# Designing a minibinder for a putative nickel-responsive regulator

The target is a putative nickel-responsive regulator from Pseudomonadota.

Target sequence: MQRITITIEDDLLAEIDAAAAARGYQNRSEIIRDLARAGLQQTSEDTAQTGPCVAGLVYVYDHAARDLSKRLVQEFHGHHDLALATLHVHLDDNNCMEMTALRGAADEVRHFADHIIAERGVRYGRVVMIPTGEGKPAKARKHGHRHE

Starting binder: GALVRTDFFATDGTSRTVDATPEQEVVRFALNDDIRIVIEFEPMDGLYLVTIFVYNKDGRELFSLRFFLKPDELRNVTLYIDPNRNV

Predicted structure:
């Protein structure tokens, strides 16, 4: 078992601690491991989908963050066949929400959405994928190579 | 060439269809007494970035919608706007 150190927002930590108490977890590490396993399982189930899909991508960022909006537009330009349109909404003086409709092959849509969610300065990123092909269960995704 | 056709419907009974092209670069108009529309085209490596901004009468952006337009593409957009619910 490895020890790690992470930085976490105070309000998220308070939510984690409240959930641990409500559900009878013995310590913070126990609930964090279970939440991480649940998150990994959700991602694996999503990546098992294949064929055509549509998706909704939602995230928040600071509008004043230097060059972030410019980087996001360039990312969408590079994937213009996946990104149908983006709705941009001001939440307050500093924060924006964007909602993007995506369409394409499930693996391409998922990879692009995950890339945007992981962008520095993007917060609360979520993607919901909806298959538009057959009703068959999706298979596990395979890469053509491993990272070198 | 490229064309964005936009149908606007406001809950005050206003409706309007606007045809905008990249050669115009910027199209500005009032939808009604409360709502102002700006459509912008920016060329980007073989595409146009199209942004439709919706402002209130005080110049505050209520929201915007953006998408890429191919040089020979027709894009139809429909917006429903409630002036009494947009601040």
């Amino acid at each position: 078992m490895q020890r790690i150190t992470i930085t976490i927002e105070d309000d998220l930590l308070a939510e984690i601690d409240a959930a641990a108490a409500a559900r009878g977890y013995q310590n913070r590490s126990e609930i964090i491991r279970d939440l991480a396993r649940a998150g990994l399982q959700q991602t694996s189930e999503d990546t098992a989908q294949t064929g055509p899909c549509v998706a909704g991508l939602v995230y928040v960022y600071d509008h004043a963050a230097r060059d972030l909006s410019k980087r996001l537009v360039q990312e969408f330009h590079g994937h213009h066949d996946l990104a149908l349109a983006t709705l941009h909404v001001h939440l307050d003086d500093n924060n924006c929400m964007e909602m993007t409709a995506l369409r394409g092959a499930a693996d391409e849509v998922r990879h692009f959405a995950d890339h945007i969610i992981a962008e520095r300065g993007v917060r609360y990123g979520r993607v919901v994928m909806i298959p538009t092909g057959e009703g068959k269960p999706a298979k596990a995704r395979k890469h053509g190579h491993r990272h070198e | 060439g490229a064309l964005v056709r936009t149908d606007f419907f406001a809950t005050d009974g206003t409706s309007r269809t606007v045809d905008a092209t990249p050669e115009q670069e910027v199209v500005r108009f009032a939808l009604n007494d409360d709502i102002r529309i700006v459509i912008e085209f920016e060329p980007m490596d073989g595409l146009y970035l199209v942004t439709i901004f919706v402002y209130n009468k005080d110049g505050r952006e209520l929201f915007s919608l953006r998408f890429f337009l191919k040089p020979d593409e027709l894009r139809n957009v429909t917006l429903y706007i409630d002036p009494n619910r947009n601040v």

All structures and binding effects here are model predictions, and experiments might show something different.

## Round 1

What do Glu61Arg and Phe68Trp do to the starting binder?

Result: Predicted binding is about the same, and neither substitution is kept. Trp68 preserves the packing against target Phe76, His77 and His80 and also reaches Val73, which binder Met44 and Arg66 stop packing against. Arg61 only grazes target His90, where glutamate packed. Gains and losses may cancel.

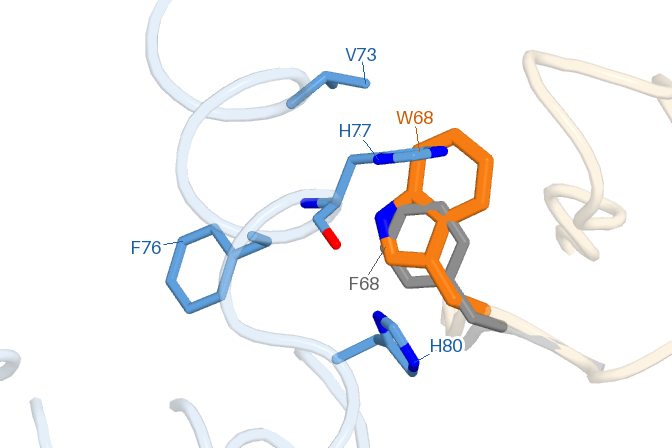
Phe68Trp with target Val73, Phe76, His77 and His80; old side chains are gray, new ones orange and target residues blue. In every panel, a dashed line is a polar contact in that particular model; the text goes by what most predictions agree on, which may be fewer bonds.

## Round 2

How does the starting binder fare with Met44Asp and Leu65Thr?

Result: The pair is expected to hurt and is dropped. Asp44 still packs on target His77, but loses methionine's contact with Val73 and its backbone hydrogen bond to His77. A short, charged side chain probably suits valine poorly. Thr65 hydrogen-bonds to the backbone of target Thr86, which leucine only brushed, apparently without compensating.

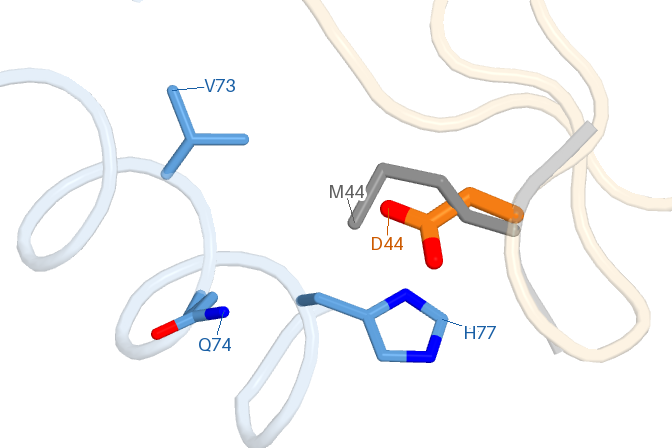
Met44Asp beside target Val73, Gln74 and His77.

## Round 3

What follows from Asp45Glu and Thr51Val in the starting binder?

Result: They are predicted to improve binding, giving the best design so far. In this binder loop, Asp45 packed against target His77, whereas Glu45 hydrogen-bonds to it through the backbone. Position 51 has no steady target contact either way, though valine generally suits a strand like this one. Binder Leu65 also settles against target Ala85. Either substitution could be responsible.

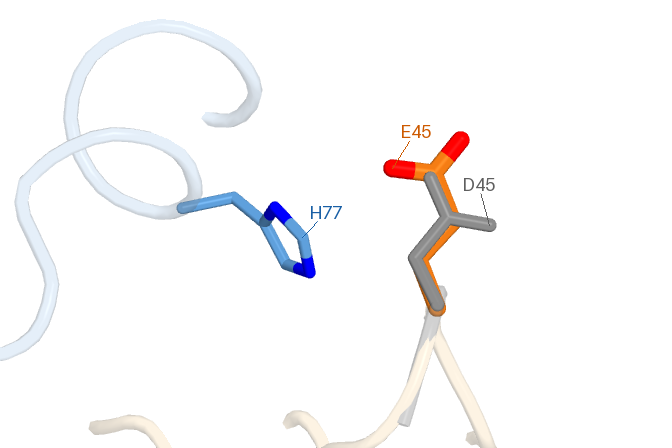
Asp45Glu next to target His77.

## Round 4

What if the best design so far takes Glu61Thr and Ser64Thr?

Result: The complex is predicted to be destabilized, so both are discarded. Thr61 gives up glutamate's packing on target His90. Thr64 keeps serine's backbone pairing with target His88, so the contacts reveal no cost from its extra methyl group. The lost packing may contribute, but is not isolated.

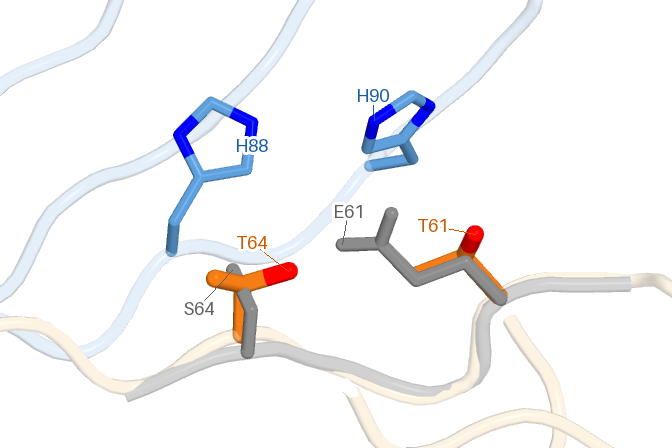
Ser64Thr and Glu61Thr with target His88 and His90.

## Round 5

How do Leu65Glu and Phe68Tyr affect the interface?

Result: They are predicted to impair binding severely and are not kept. Glu65 retains target Ala85 but loses Leu87, plausibly because a charge is unwelcome on this nonpolar patch. Tyr68 packs against the same residues as phenylalanine. Elsewhere, binder Met44 and Glu45 lose their backbone hydrogen bonds to target His77, and binder Arg66 leaves target Val73.

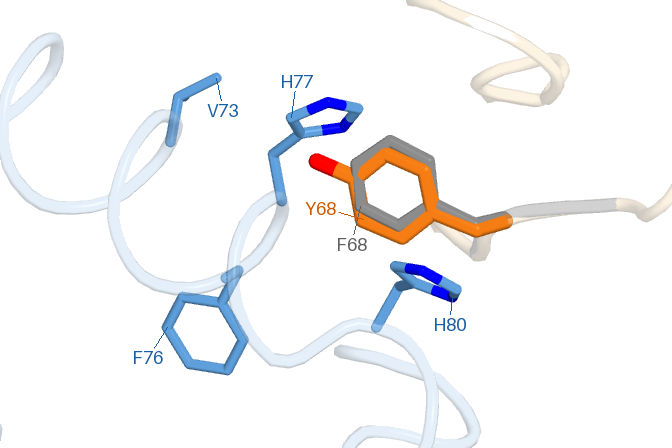
Phe68Tyr with target Val73, Phe76, His77 and His80, the old binder laid onto the new pose.

## Round 6

What is the effect of Met44Gln with Lys70Ile?

Result: This combination is expected to hurt and is set aside. Gln44 keeps both packing and hydrogen bonding with target His77, but loses Val73. Ile70, being uncharged, cannot form lysine's salt bridge with target Asp81 and only skims His80. The hydrogen bond from binder Glu45 to target His77 also disappears.

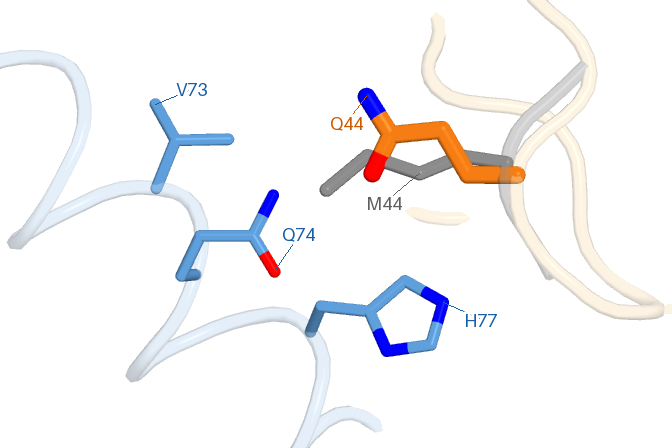
Met44Gln near target Val73, Gln74 and His77.

## Round 7

What happens with Phe63Leu and Arg66Gln, both on the binder strand that pairs with the target?

Result: Binding is predicted to be impaired, and neither stays. Leu63 packs on target Leu87, as phenylalanine did. Gln66 keeps the backbone pairing with target Thr86, but loses arginine's salt bridge to Glu98 and its packing on Val73 and Thr86. Arginine's length and charge are the likelier loss.

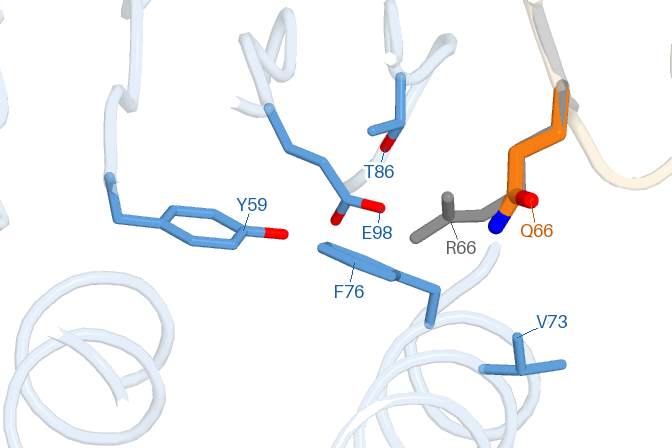
Arg66Gln among target Tyr59, Val73, Phe76, Thr86 and Glu98.

## Round 8

What if Phe63Leu is paired with Leu65Phe?

Result: The swap is predicted to destabilize the complex and is dropped. Both positions still pack on target Leu87, but Phe65 lacks leucine's contact with Ala85. Shape may matter here as well as hydrophobicity, although Leu63 could share the blame.

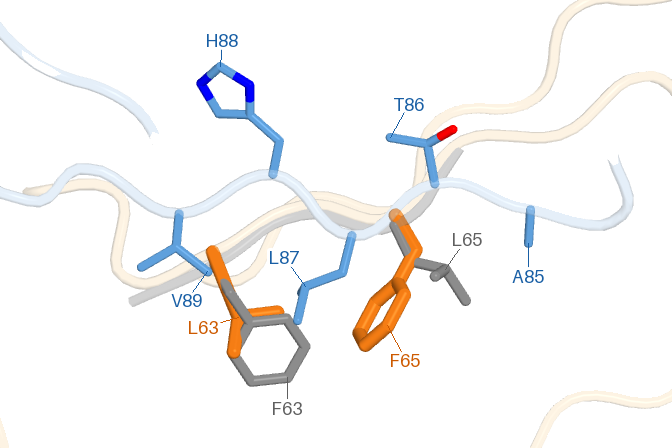
Leu65Phe and Phe63Leu along target Ala85, Thr86, Leu87, His88 and Val89.

## Round 9

How does the binder respond to Met44Val and Asp82Asn?

Result: These are expected to hurt greatly, so both are discarded. Val44 keeps its interactions with target His77 but, though nonpolar, seems too short to reach Val73. Binder loop position 82 has no steady target contact before or after. The contacts do not explain why the drop is so large.

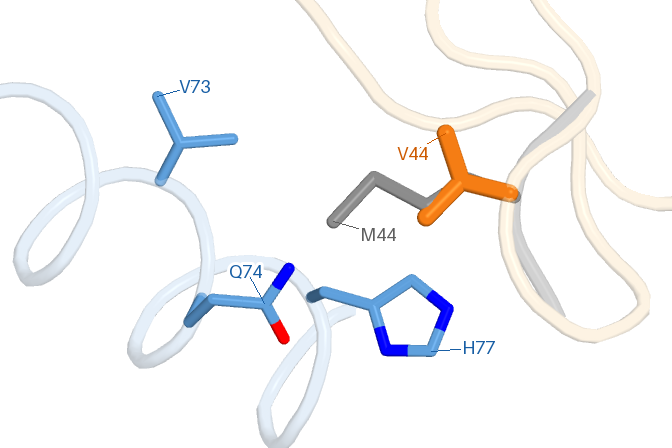
Met44Val beside target Val73, Gln74 and His77.

## Round 10

What do Glu45Ile and Phe68Leu do together?

Result: They are predicted to impair binding and are left behind. Leu68 still touches target His77 and His80 but loses Phe76, suggesting that an aromatic ring spans this helix surface better. Ile45 keeps the backbone hydrogen bond to target His77, while binder Met44 loses its own.

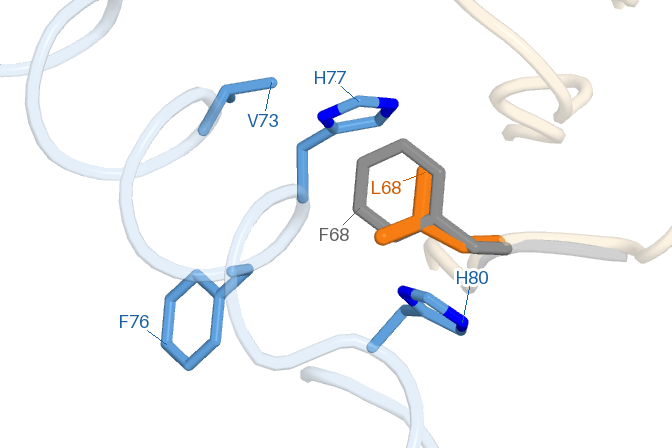
Phe68Leu facing target Val73, Phe76, His77 and His80.

## Round 11

What comes of Phe68Ile with Arg75Phe?

Result: The pair is expected to hurt and is not adopted. Ile68, like leucine, misses target Phe76. Phe75 has no side-chain donor to replace arginine's hydrogen bond to the backbone of target Leu84. Binder Leu49 gains packing on target Val73, but binder Glu45 loses its bond to target His77.

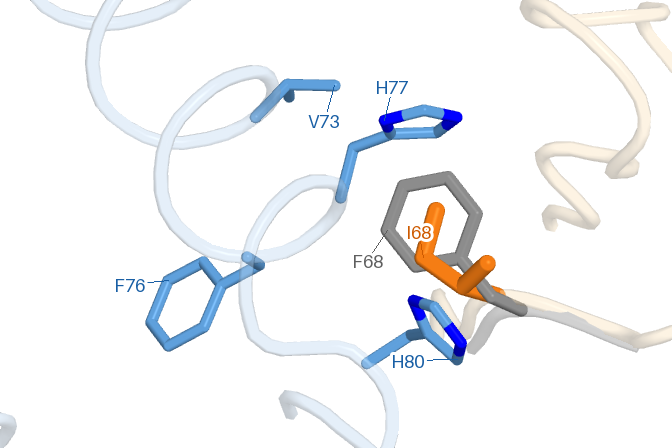
Phe68Ile with target Val73, Phe76, His77 and His80.

## Round 12

How do Glu61Ser and Leu74Glu affect the complex?

Result: They are predicted to stabilize it, and both join the best design so far. Ser61 only brushes target His90, so glutamate's packing there appears dispensable, which weakens the explanation in round 4. Binder position 74 makes no steady target contact as either residue. The contacts do not account for the gain.

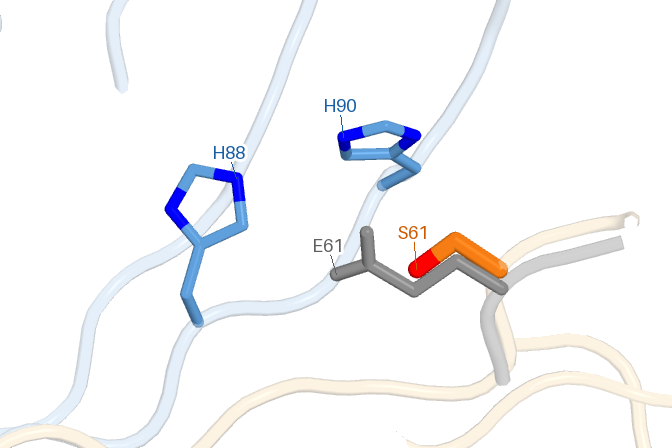
Glu61Ser near target His88 and His90.

## Round 13

What happens when this design takes Ser61Arg and Phe68Leu?

Result: The substitutions are predicted to impair binding, and neither is retained. Arg61, like serine, makes only glancing contact with target His90. Leu68 again loses target Phe76, making the missing ring the more likely cause.

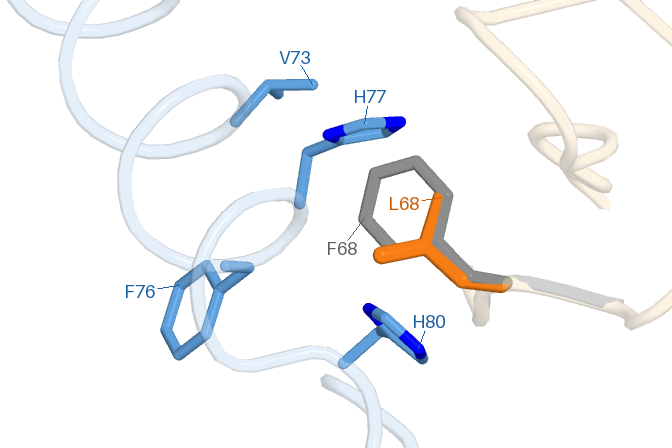
Phe68Leu beside target Val73, Phe76, His77 and His80.

## Round 14

What is the outcome of Phe68Ile with Val87Trp?

Result: A less stable complex is predicted, so both are dropped. Trp87 packs on target Val89 and Leu91, whereas valine merely grazed His90, and binder Leu49 gains packing on target Val73. These additions apparently cannot offset Ile68 losing target Phe76 and binder Glu45 losing its hydrogen bond to target His77.

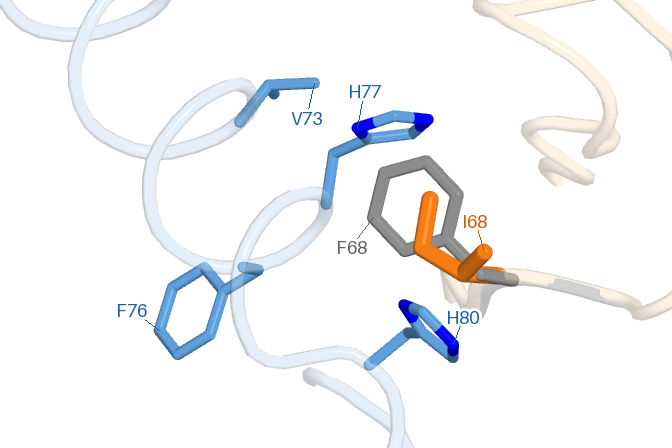
Phe68Ile facing target Val73, Phe76, His77 and His80.

## Round 15

What do Glu45Asp and Asn56Asp change?

Result: Predicted binding hardly moves, and the best design so far stands. Asp45 keeps the backbone hydrogen bond to target His77, so that bond does not require glutamate's extra length. Binder position 56 has no steady target contact either way, and binder Met44 adds packing on target Gln74.

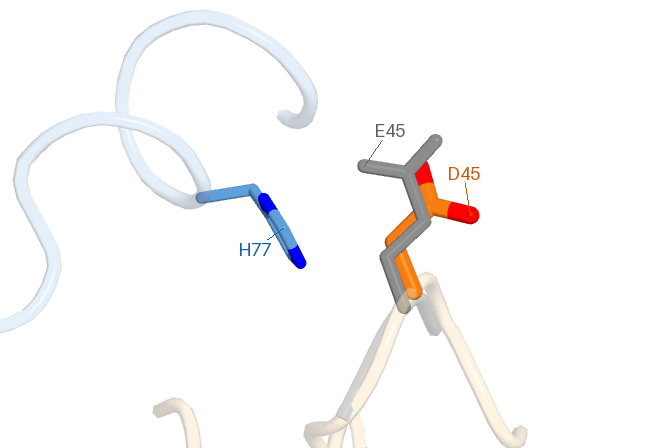
Glu45Asp next to target His77.

## Round 16

How does the design fare with Leu49Val and Leu65Ala?

Result: These are predicted to destabilize the complex sharply and are not kept. Ala65 loses leucine's packing on target Ala85 and Leu87 and only skims Thr86, probably leaving a gap. Val49 loses a faint contact with target Val73. Binder Met44 gains packing on target Gln74, evidently too little to compensate.

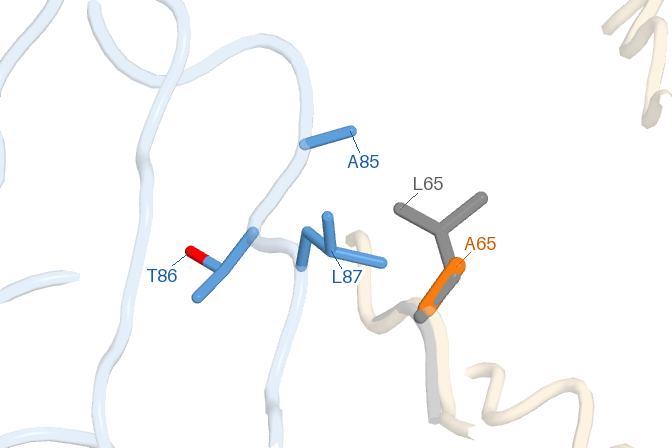
Leu65Ala across from target Ala85, Thr86 and Leu87.

## The final design

The best design overall comes from round 12 and carries Asp45Glu, Thr51Val, Glu61Ser and Leu74Glu. It is predicted to bind far better than the starting binder, with a confidently modelled interface.

Final binder: GALVRTDFFATDGTSRTVDATPEQEVVRFALNDDIRIVIEFEPMEGLYLVVIFVYNKDGRSLFSLRFFLKPDEERNVTLYIDPNRNV

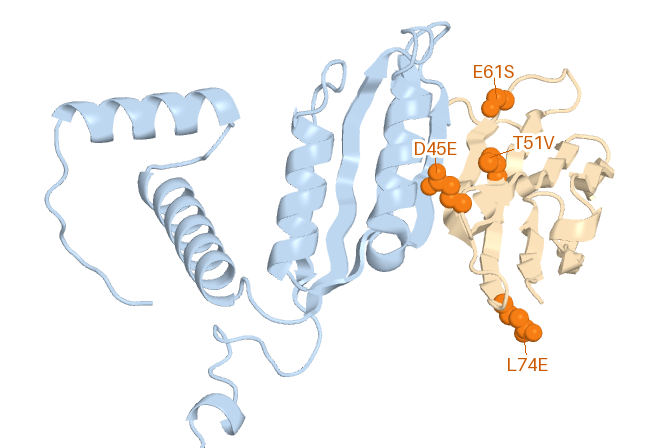
The final complex, with the target pale blue, the binder pale orange and side chains that differ from the start as orange spheres.

## What this target wants

The predictions favor a binder strand whose backbone, at positions 64 and 66, pairs with target His88 and Thr86. Along it, they favor nonpolar side chains against target Ala85 and Leu87: Phe63, Phe67 and especially Leu65, where smaller, larger and polar replacements all appear in designs predicted to bind less well.

Against the target helix, the predictions favor a long nonpolar Met44 reaching Val73 and His77, backbone hydrogen bonds from binder positions 44 and 45 to His77, and an aromatic ring at binder position 68 spanning Phe76, His77 and His80. Phenylalanine is the best-supported ring, tryptophan appears tolerated, and tyrosine remains doubtful. Binder Arg66 and Lys70 form salt bridges with target Glu98 and Asp81, and binder Arg75 hydrogen-bonds to the backbone of target Leu84.

The predictions argue against removing those positive side chains, putting leucine or isoleucine at binder position 68, or making position 44 short or polar. Because every substitution is tested with a partner, these preferences remain inferences.